# A helical minibinder against a DUF58 domain

The target was a DUF58 domain-containing protein from Myxococcota, possibly one domain of a longer chain. Every complex described here was modeled, and every binding outcome is a prediction rather than a measurement.

Target sequence: MLVDRSNLSRFASLRLATPGAATALQQGDRRSPFRGRGVEFADYRPYDPGDDVRLVDWNVYLRLGLAVVRQFNEERSLAMKVCVDVSESMAFGEPRKADHAAQLAAALSLISLTHRDPVGLCFYGGERQLAQTKASNLDGLAEILHVIDRVEPGGHGDPYAQIVRQLGQGRADRIVLITDLLLEDEPRDALLRLIAASSRYPVVLHVLSEDELEPDFSDVAKIVDAETGEGFVIRDDSTAQRDYQSGLDTWLSGVEQRCRGLGIRYVPAFTRVEVPDLLNNEMRRAHIVEHAFGGA

Starting design: MDVEELEKMLERLMDIAKDSFDDDDDDFEYLMEFLENLQEALENQRGMSPKSRRKFLVLAKIILIFFEDSFEKRRRRRR

The two are predicted to dock like this:
């Protein structure tokens, strides 16, 4: 799959949205009481009797006269799993839905690894089950990009079964599913329920091409008419086009409503919108990404 | 694309539509004619160029998914 690497550095000013960040800002909460005192930014708490005195930050004590114990903010290091659909339908479109999905996966991986949040990259829906590729910092980004370059869309692998195998033991804090969701109702719902049950922060990036969003039905109608030798009656009022657009709108609304009902963040990540614009607009509005504070 | 799977989906949807709509509904009649023409084109897809076949099969699948979703919602409201 093709990834435009020339623009990846543009995303270094973004970070993955922290759950509850808007609530913390509204409450006036501070991440560290010592921010702005020339100390490394880490969570601290006052030393309590019964704490191990070896855990006291003695540099803070000597510089500021404060007896404090260093705490790690474990919720800041959230593992993300990016699951890319590589079924045959993902090869469709100009640009291909698969290349758009790969660009999204690469951008999300860079954003996560820039902030030392672990990322697992997996592919599903293909002919073969592929091993997950993991990284925990920017040193691993080159391997992620290399794996993306070598994977191509194709096959009819069972999405549910392949995702279950990728989930393994342990839960990802975030699951980002990048897919066209071109599944029958029951399999699609089962997949959505699976990712909702398997992570705290499930996300669906719904990828459709221009030809799927606004198809030229005259080409399809001409193909059908030419193949039968009989008149395929298309009214001048474009009844088939109207019914398609109505069905599409209903389906998109239904998918979004079902995702919302499952606590899944749904983003229309259509190929007509370039990945930088999706990140800065649609994905920011859905609280998937945010601008980094103070120079991250 | 599995053409056999698409043929089965199409047959199922046509049967549901025949059971669910009045014969004198103009939109229903037009839709059924469209689905019947889609079925015939699917049976004859081997005569298409490889590029046209791929586009046709993808759009056919998308249409059938939309109709499946629409018919399920319509049946649930009638219950």
């Amino acid at each position: 799959m093709l990834v435009d690497r020339s623009n990846l550095s543009r995303f270094a000013s973004l970070r993955l949205a922290t759950p509850g960040a808007a609530t913390a800002l509204q409450q006036g909460d501070r991440r560290s009481p010592f921010r702005g005192r020339g100390v490394e930014f880490a969570d601290y708490r006052p030393y309590d009797p019964g704490d191990d005195v070896r855990l006291v930050d003695w540099n803070v004590y000597l510089r500021l006269g404060l007896a404090v114990v260093r705490q790690f903010n474990e919720e800041r290091s959230l593992a993300m799993k990016v699951c890319v659909d590589v079924s045959e339908s993902m090869a469709f479109g100009e640009p291909r839905k698969a290349d758009h999905a790969a660009q999204l996966a690469a951008a999300l991986s860079l954003i996560s690894l820039t902030h030392r949040d672990p990322v697992g990259l997996c592919f599903y829906g293909g002919e073969r089950q592929l091993a997950q590729t993991k990284a925990s910092n920017l040193d691993g980004l080159a391997e992620i990009l290399h794996v993306i370059d070598r994977v191509e869309p194709g096959g009819h692998g069972d999405p549910y079964a392949q995702i279950v195998r990728q989930l393994g033991q342990g839960r990802a804090d975030r699951i980002v599913l990048i897919t066209d969701l071109l599944l029958e109702d029951e399999p699609r719902d089962a997949l959505l329920r699976l990712i909702a049950a398997s992570s705290r922060y499930p996300v669906v990036l719904h990828v459709l091409s221009e030809d799927e969003l606004e198809p030229d039905f005259s080409d399809v109608a001409k193909i059908v008419d030419a193949e039968t030798g009989e008149g395929f009656v298309i009214r001048d009022d474009s009844t088939a086009q109207r019914d398609y657009q109505s069905g599409l709108d209903t389906w998109l609304s239904g998918v979004e409503q079902r995702c919302r009902g499952l606590g899944i963040r749904y983003v229309p990540a259509f190929t007509r919108v370039e990945v930088p614009d999706l990140l800065n607009n649609e994905m920011r509005r859905a609280h998937i990404v945010e601008h980094a504070f103070g120079g991250a | 694309m599995d053409v056999e799977e698409l043929e089965k989906m199409l047959e199922r949807l046509m049967d549901i539509a025949k059971d669910s709509f009045d014969d004198d509904d103009d939109d229903f009649e037009y839709l059924m004619e469209f689905l019947e023409n889609l079925q015939e084109a699917l049976e004859n897809q081997r005569g298409m160029s490889p590029k046209s076949r791929r586009k046709f099969l993808v759009l056919a699948k998308i249409i059938l998914i939309f109709f499946e979703d629409s018919f399920e919602k319509r049946r649930r409201r009638r219950r």

The 79-residue binder met the target mainly through its third helix, which lay along the target's Phe92, Glu212, Phe217, Tyr244 and Trp251. Its second helix covered the target's Phe232 and Ile234, while its first reached the target's Glu184. Each candidate was built from the working design, the best so far, and compared with it.

## 1. Position 58

The first candidate had tyrosine in place of Val58, a third-helix residue resting against the target's Phe92. Given this swap, it was expected to surpass the starting design, and it became the working design.

Tyr58 kept that contact, reached the target's Ser89 and hydrogen-bonded to its Lys97 and Glu212. A ring tipped with a hydroxyl probably suited this mix of aromatic and charged neighbors. Elsewhere, the second helix gained contact with the target's Thr239 and Ala240, while salt bridges to its Glu184 and Asp219 disappeared.

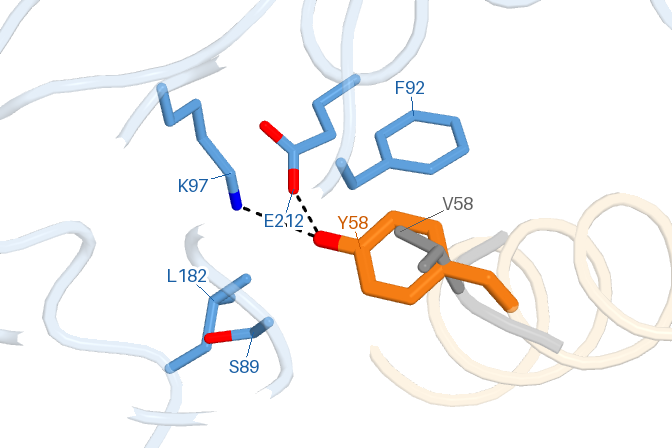
Tyrosine (orange) in place of Val58 (gray), with the target's Ser89, Phe92, Lys97 and Glu212 in blue. Here and below, any dashes link polar atoms that lie close in one sampled model; a bond that most other predictions lack is treated as absent in the text.

## 2. Positions 58 and 74

Valine returned in place of the hydrogen-bonded Tyr58, and lysine went in place of Arg74, a third-helix residue salt-bridged to the target's Asp243. With these swaps, binding would probably be compromised, so neither was kept.

The model found no reliable placement for the binder. Losing the tyrosine's bonds plausibly mattered, but the starting design had docked with valine, so the lysine may have contributed.

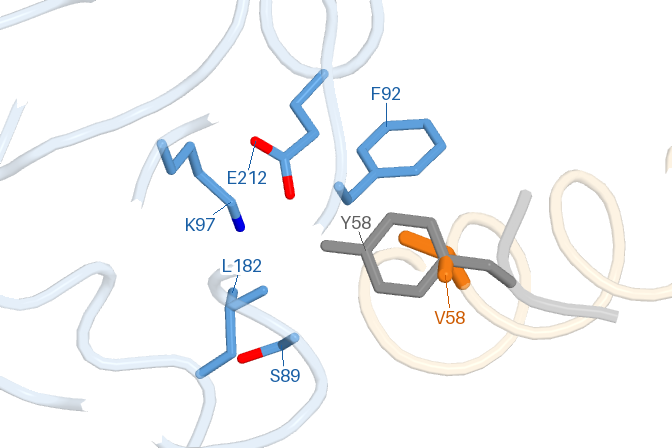
Valine in place of Tyr58, with the target's Ser89, Phe92, Lys97 and Glu212.

## 3. Position 66, tyrosine

This candidate had tyrosine in place of Phe66, whose ring sat on the third helix among the target's Tyr244, Gly247, Leu248 and Trp251. When the swap was applied, predicted binding weakened greatly, and phenylalanine stayed.

No dependable complex emerged. The swap added only a hydroxyl, which suggested that this largely nonpolar pocket had little room for a longer, polar-tipped ring.

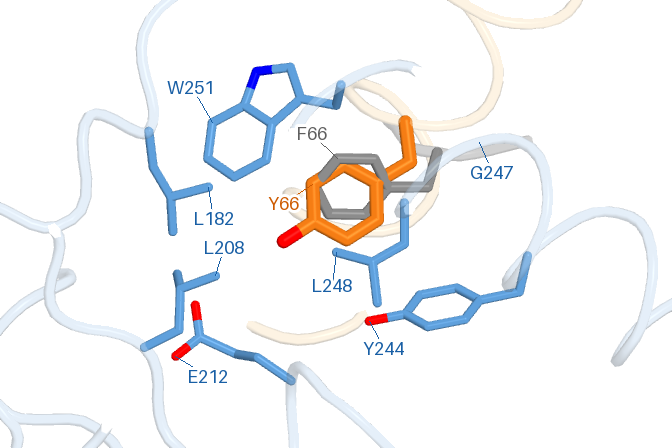
Tyrosine in place of Phe66, with the target's Tyr244, Gly247, Leu248 and Trp251.

## 4. Position 66, leucine

Next came leucine in place of Phe66, in the same pocket. So edited, the binder was predicted to bind far less strongly, and the swap was dropped.

Its position on the target was again uncertain. Hydrophobicity alone was apparently insufficient, perhaps because a smaller, branched side chain could not reproduce the flat ring's fit.

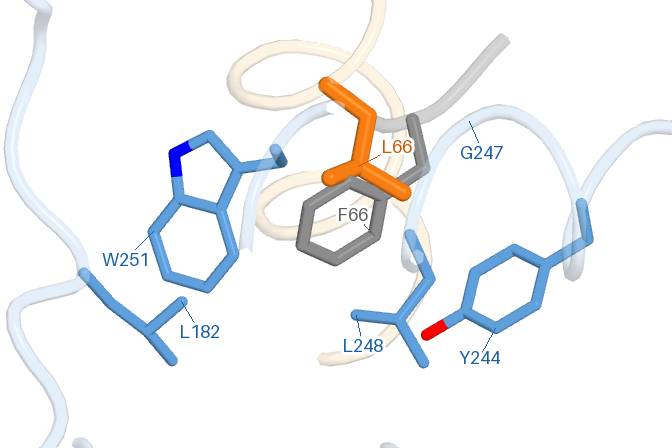
Leucine in place of Phe66, with the target's Tyr244, Gly247, Leu248 and Trp251.

## 5. Positions 30 and 31

The second helix received histidine in place of Tyr30 and alanine in place of Leu31. The tyrosine had touched the target's Arg235 and Thr239, and the leucine its Thr239, Ala240 and Asp243. The pair lowered predicted affinity and was set aside.

The binder shifted, His30 hydrogen-bonded to the target's Asp243, and Ala31 made no lasting contact. The new bond probably could not repay the packing lost with two larger side chains.

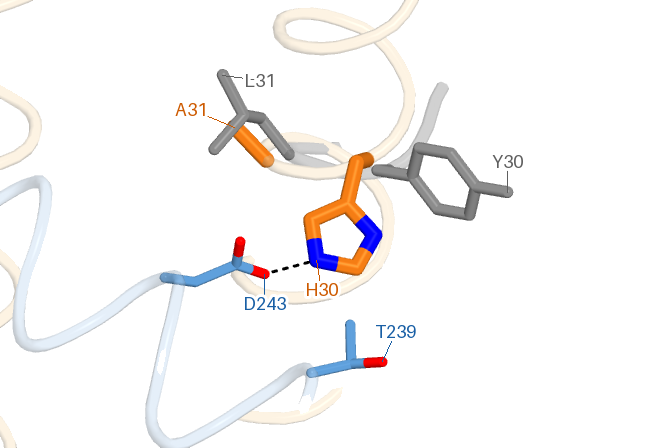
Histidine in place of Tyr30 and alanine in place of Leu31, with the target's Thr239 and Asp243 and the old binder overlaid on the new pose.

## 6. Positions 21 and 63

Leucine went in place of Phe21, a loop residue grazing the target's Asp243, and methionine in place of Ile63, which met the target's Phe217 from the third helix. Introduced together, they gave a lower computed affinity and were discarded.

Leu21 had no stable partner, while Met63 touched the target's Phe217 and Tyr244. The binder moved, and its Asp27 and Leu31 lost contacts around the target's Thr239, which may have outweighed the methionine's added reach.

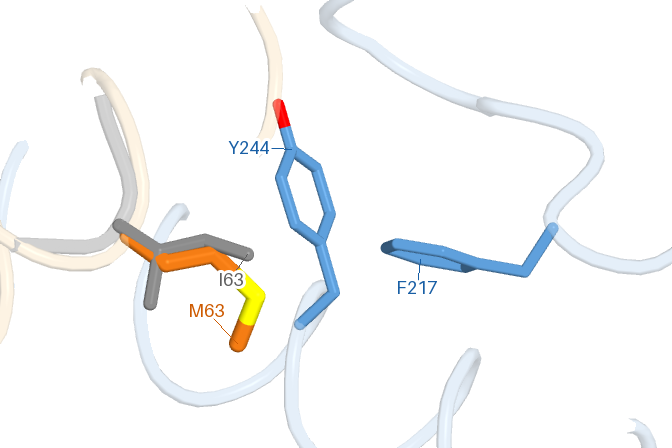
Methionine in place of Ile63, with the target's Phe217 and Tyr244 and the old binder overlaid on the new pose.

## 7. Positions 48 and 73

This candidate had tyrosine in place of Met48, a loop residue against the target's Glu227, and arginine in place of Lys73, which brushed the target's Ser246 and Thr250 from the third helix. Given both swaps, it was expected to outperform the working design, and it took over that role.

Tyr48 kept the methionine's partner, while Arg73 hydrogen-bonded to both target residues. Arginine's branched, donor-rich tip probably suited their hydroxyls, although neither swap was tested alone.

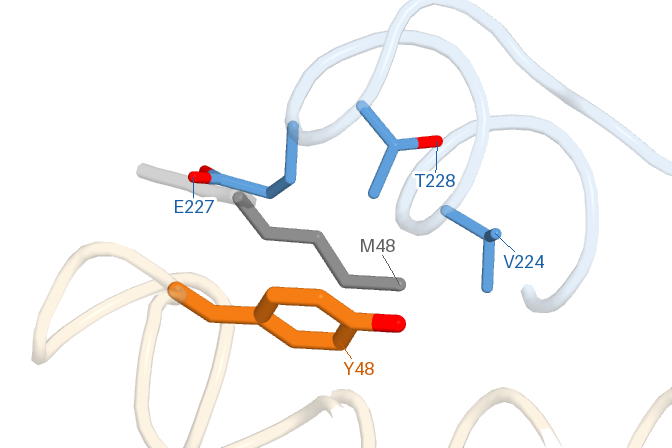
Tyrosine in place of Met48, with the target's Val224, Glu227 and Thr228.

## 8. Positions 66 and 69

Asparagine went in place of Phe66 in its pocket, and isoleucine in place of Asp69, which touched the target's Gly247 one turn along the helix. With both made, binding would probably be about the same, and the working design stood.

Asn66 hydrogen-bonded to the target's Tyr244 and the backbone of its Leu248, but no longer reached its Trp251. Ile69 covered that tryptophan and the target's Thr250, so a gain at one position may have masked a loss at the other.

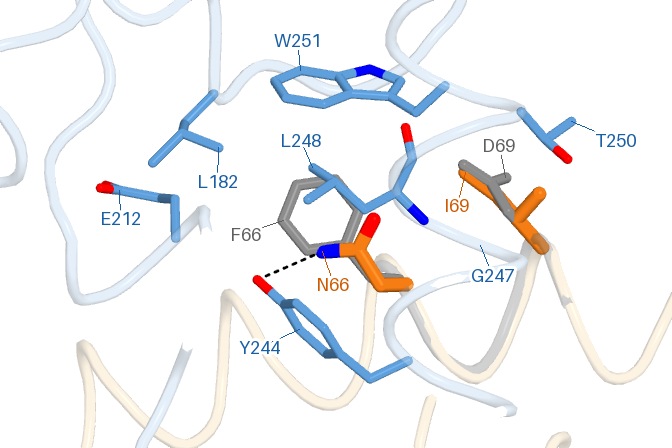
Asparagine in place of Phe66 and isoleucine in place of Asp69, with the target's Tyr244, Leu248, Thr250 and Trp251.

## 9. Position 21

The sole swap was tyrosine in place of Phe21, the loop residue skimming the target's Asp243. When it was applied, predicted binding persisted essentially unchanged, and it was not adopted.

Tyr21 hydrogen-bonded to that aspartate, while the binder's Glu33 lost a salt bridge to the target's Arg235. Such polar contacts compete with water, so the exchange may have yielded little.

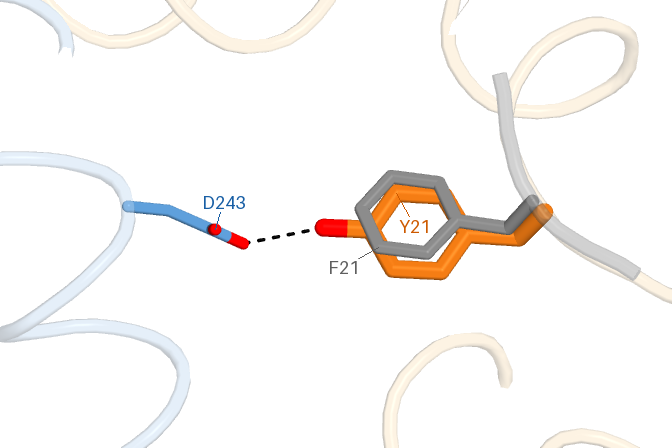
Tyrosine in place of Phe21, with the target's Asp243.

## 10. Positions 52 and 69

The third helix received threonine in place of Ser52, which hydrogen-bonded to the target's Glu227, and isoleucine in place of Asp69, beside the target's Gly247. So edited, the binder was predicted to bind more strongly, and it became the working design.

Thr52 gave up the hydrogen bond but lay against the target's Ile223 and Glu227. Ile69 again spread over the target's Gly247, Thr250 and Trp251. Both swaps added nonpolar surface beside hydrophobic partners, a likely source of their joint gain.

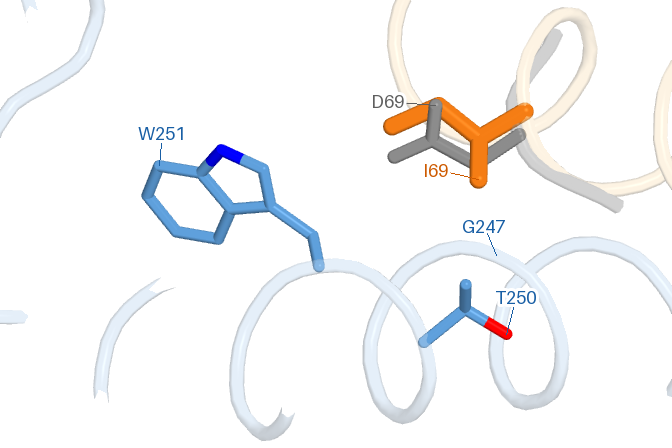
Isoleucine in place of Asp69, with the target's Gly247, Thr250 and Trp251.

## 11. Positions 56 and 74

This candidate had methionine in place of Phe56, which lay against the target's Val220 and Ile223, and isoleucine in place of Arg74, the partner of the target's Asp243. These third-helix swaps weakened computed affinity and were not retained.

Met56 touched the target's Asp219 and Ile223 but left its Val220, and Ile74 could not form the salt bridge. Either loss might have been responsible.

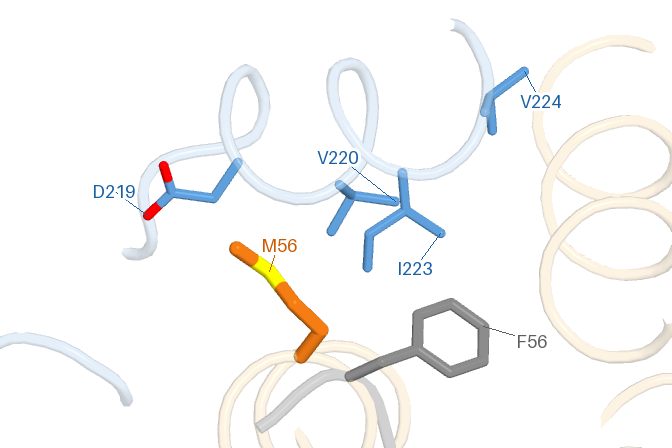
Methionine in place of Phe56, with the target's Asp219, Val220 and Ile223.

## 12. Position 54

Leucine went in place of Arg54, a third-helix residue leaning on the target's Phe92. Once introduced, it left predicted affinity roughly conserved, and arginine remained.

Leu54 only grazed the ring, suggesting that this contact contributed little.

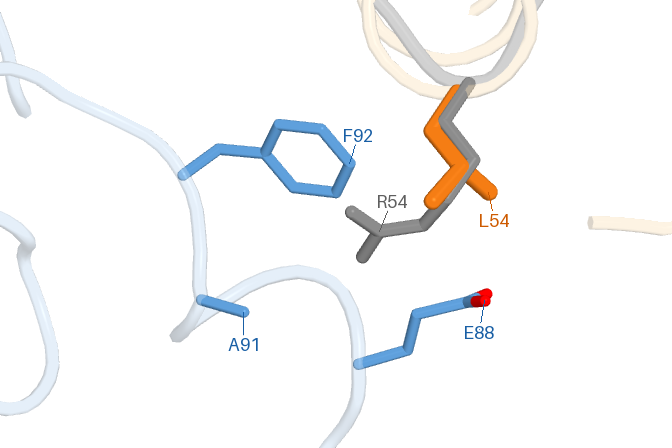
Leucine in place of Arg54, with the target's Glu88, Ala91 and Phe92.

## 13. Positions 21 and 66

Tyrosine in place of Phe21, near the target's Asp243, was combined with asparagine in place of Phe66, beside the target's Trp251. Given these swaps, the candidate was expected to fall far short of the working design, and neither was kept.

Both residues formed their earlier hydrogen bonds, and Asn66 again missed the tryptophan. Because Tyr21 had been neutral alone, asparagine was the likelier cause. With Ile69 already in the working design, no fresh gain could offset the missing ring.

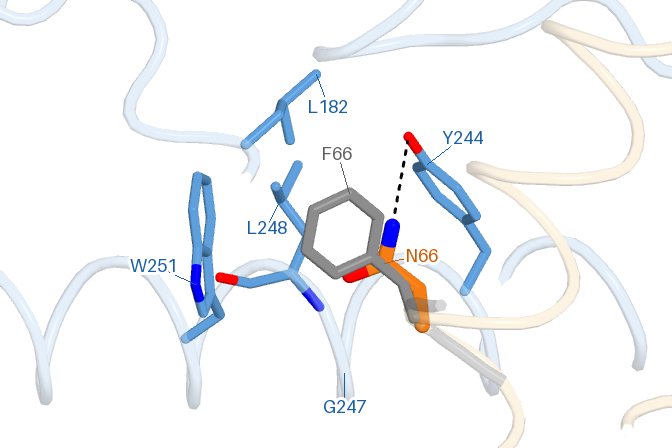
Asparagine in place of Phe66, with the target's Tyr244, Gly247, Leu248 and Trp251.

## 14. Positions 34 and 55

Histidine went in place of Phe34, which sat on the second helix against the target's Phe217, Phe232 and Ile234. Serine went in place of Lys55, a third-helix residue just reaching the target's Phe92. With these swaps, binding would probably be severely compromised, and the working design was retained.

His34 left the hydrophobic cluster for the target's Asp237, and Ser55 held no contact. The abandoned cluster seemed the greater loss, though the swaps were not separated.

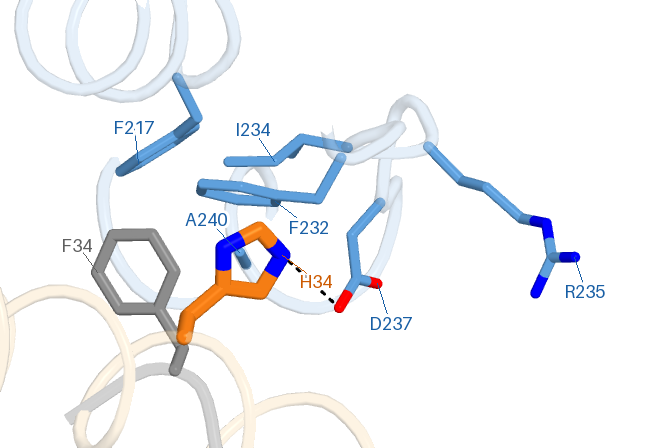
Histidine in place of Phe34, with the target's Phe217, Phe232, Ile234 and Asp237.

## What the target favored

The best design was candidate 10, carrying Tyr48, Thr52, Tyr58, Ile69 and Arg73. Its interface was modeled with confidence, and it was predicted to bind far better than the starting design.

Final design: MDVEELEKMLERLMDIAKDSFDDDDDDFEYLMEFLENLQEALENQRGYSPKTRRKFLYLAKIILIFFEISFERRRRRRR

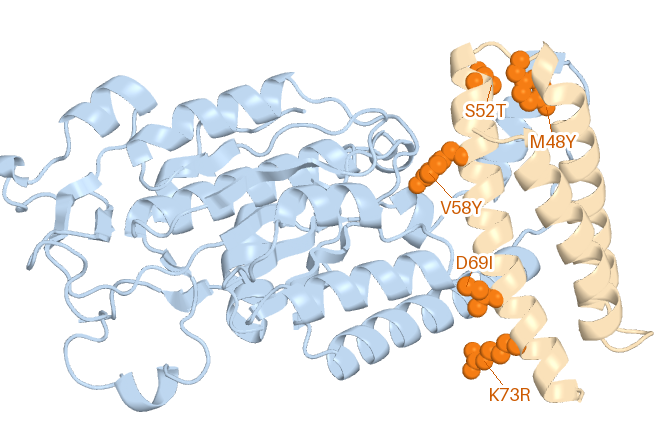
The final complex, with the target in pale blue, the binder in pale orange and the changed side chains as orange spheres.

The predictions favored aromatic anchors on the binder: Phe66 in the pocket by the target's Tyr244 and Trp251, and Tyr58 linking the target's Phe92, Lys97 and Glu212. On evidence from paired swaps, they also favored keeping the binder's Phe34 and Phe56 on hydrophobic patches, and bulky side chains at positions 30 and 31.

Around these anchors, the preferred designs had isoleucine at 69 over the target's Trp251, threonine at 52 by its Ile223, tyrosine at 48 by its Glu227, and arginines at 73 and 74 facing its Thr250 and Asp243. The binder's positions 21 and 54 tolerated the single swaps tried. The models argued chiefly against replacing Phe66, even with a similar residue, and against trading well-fitted hydrophobic side chains for smaller polar ones, even when new hydrogen bonds formed.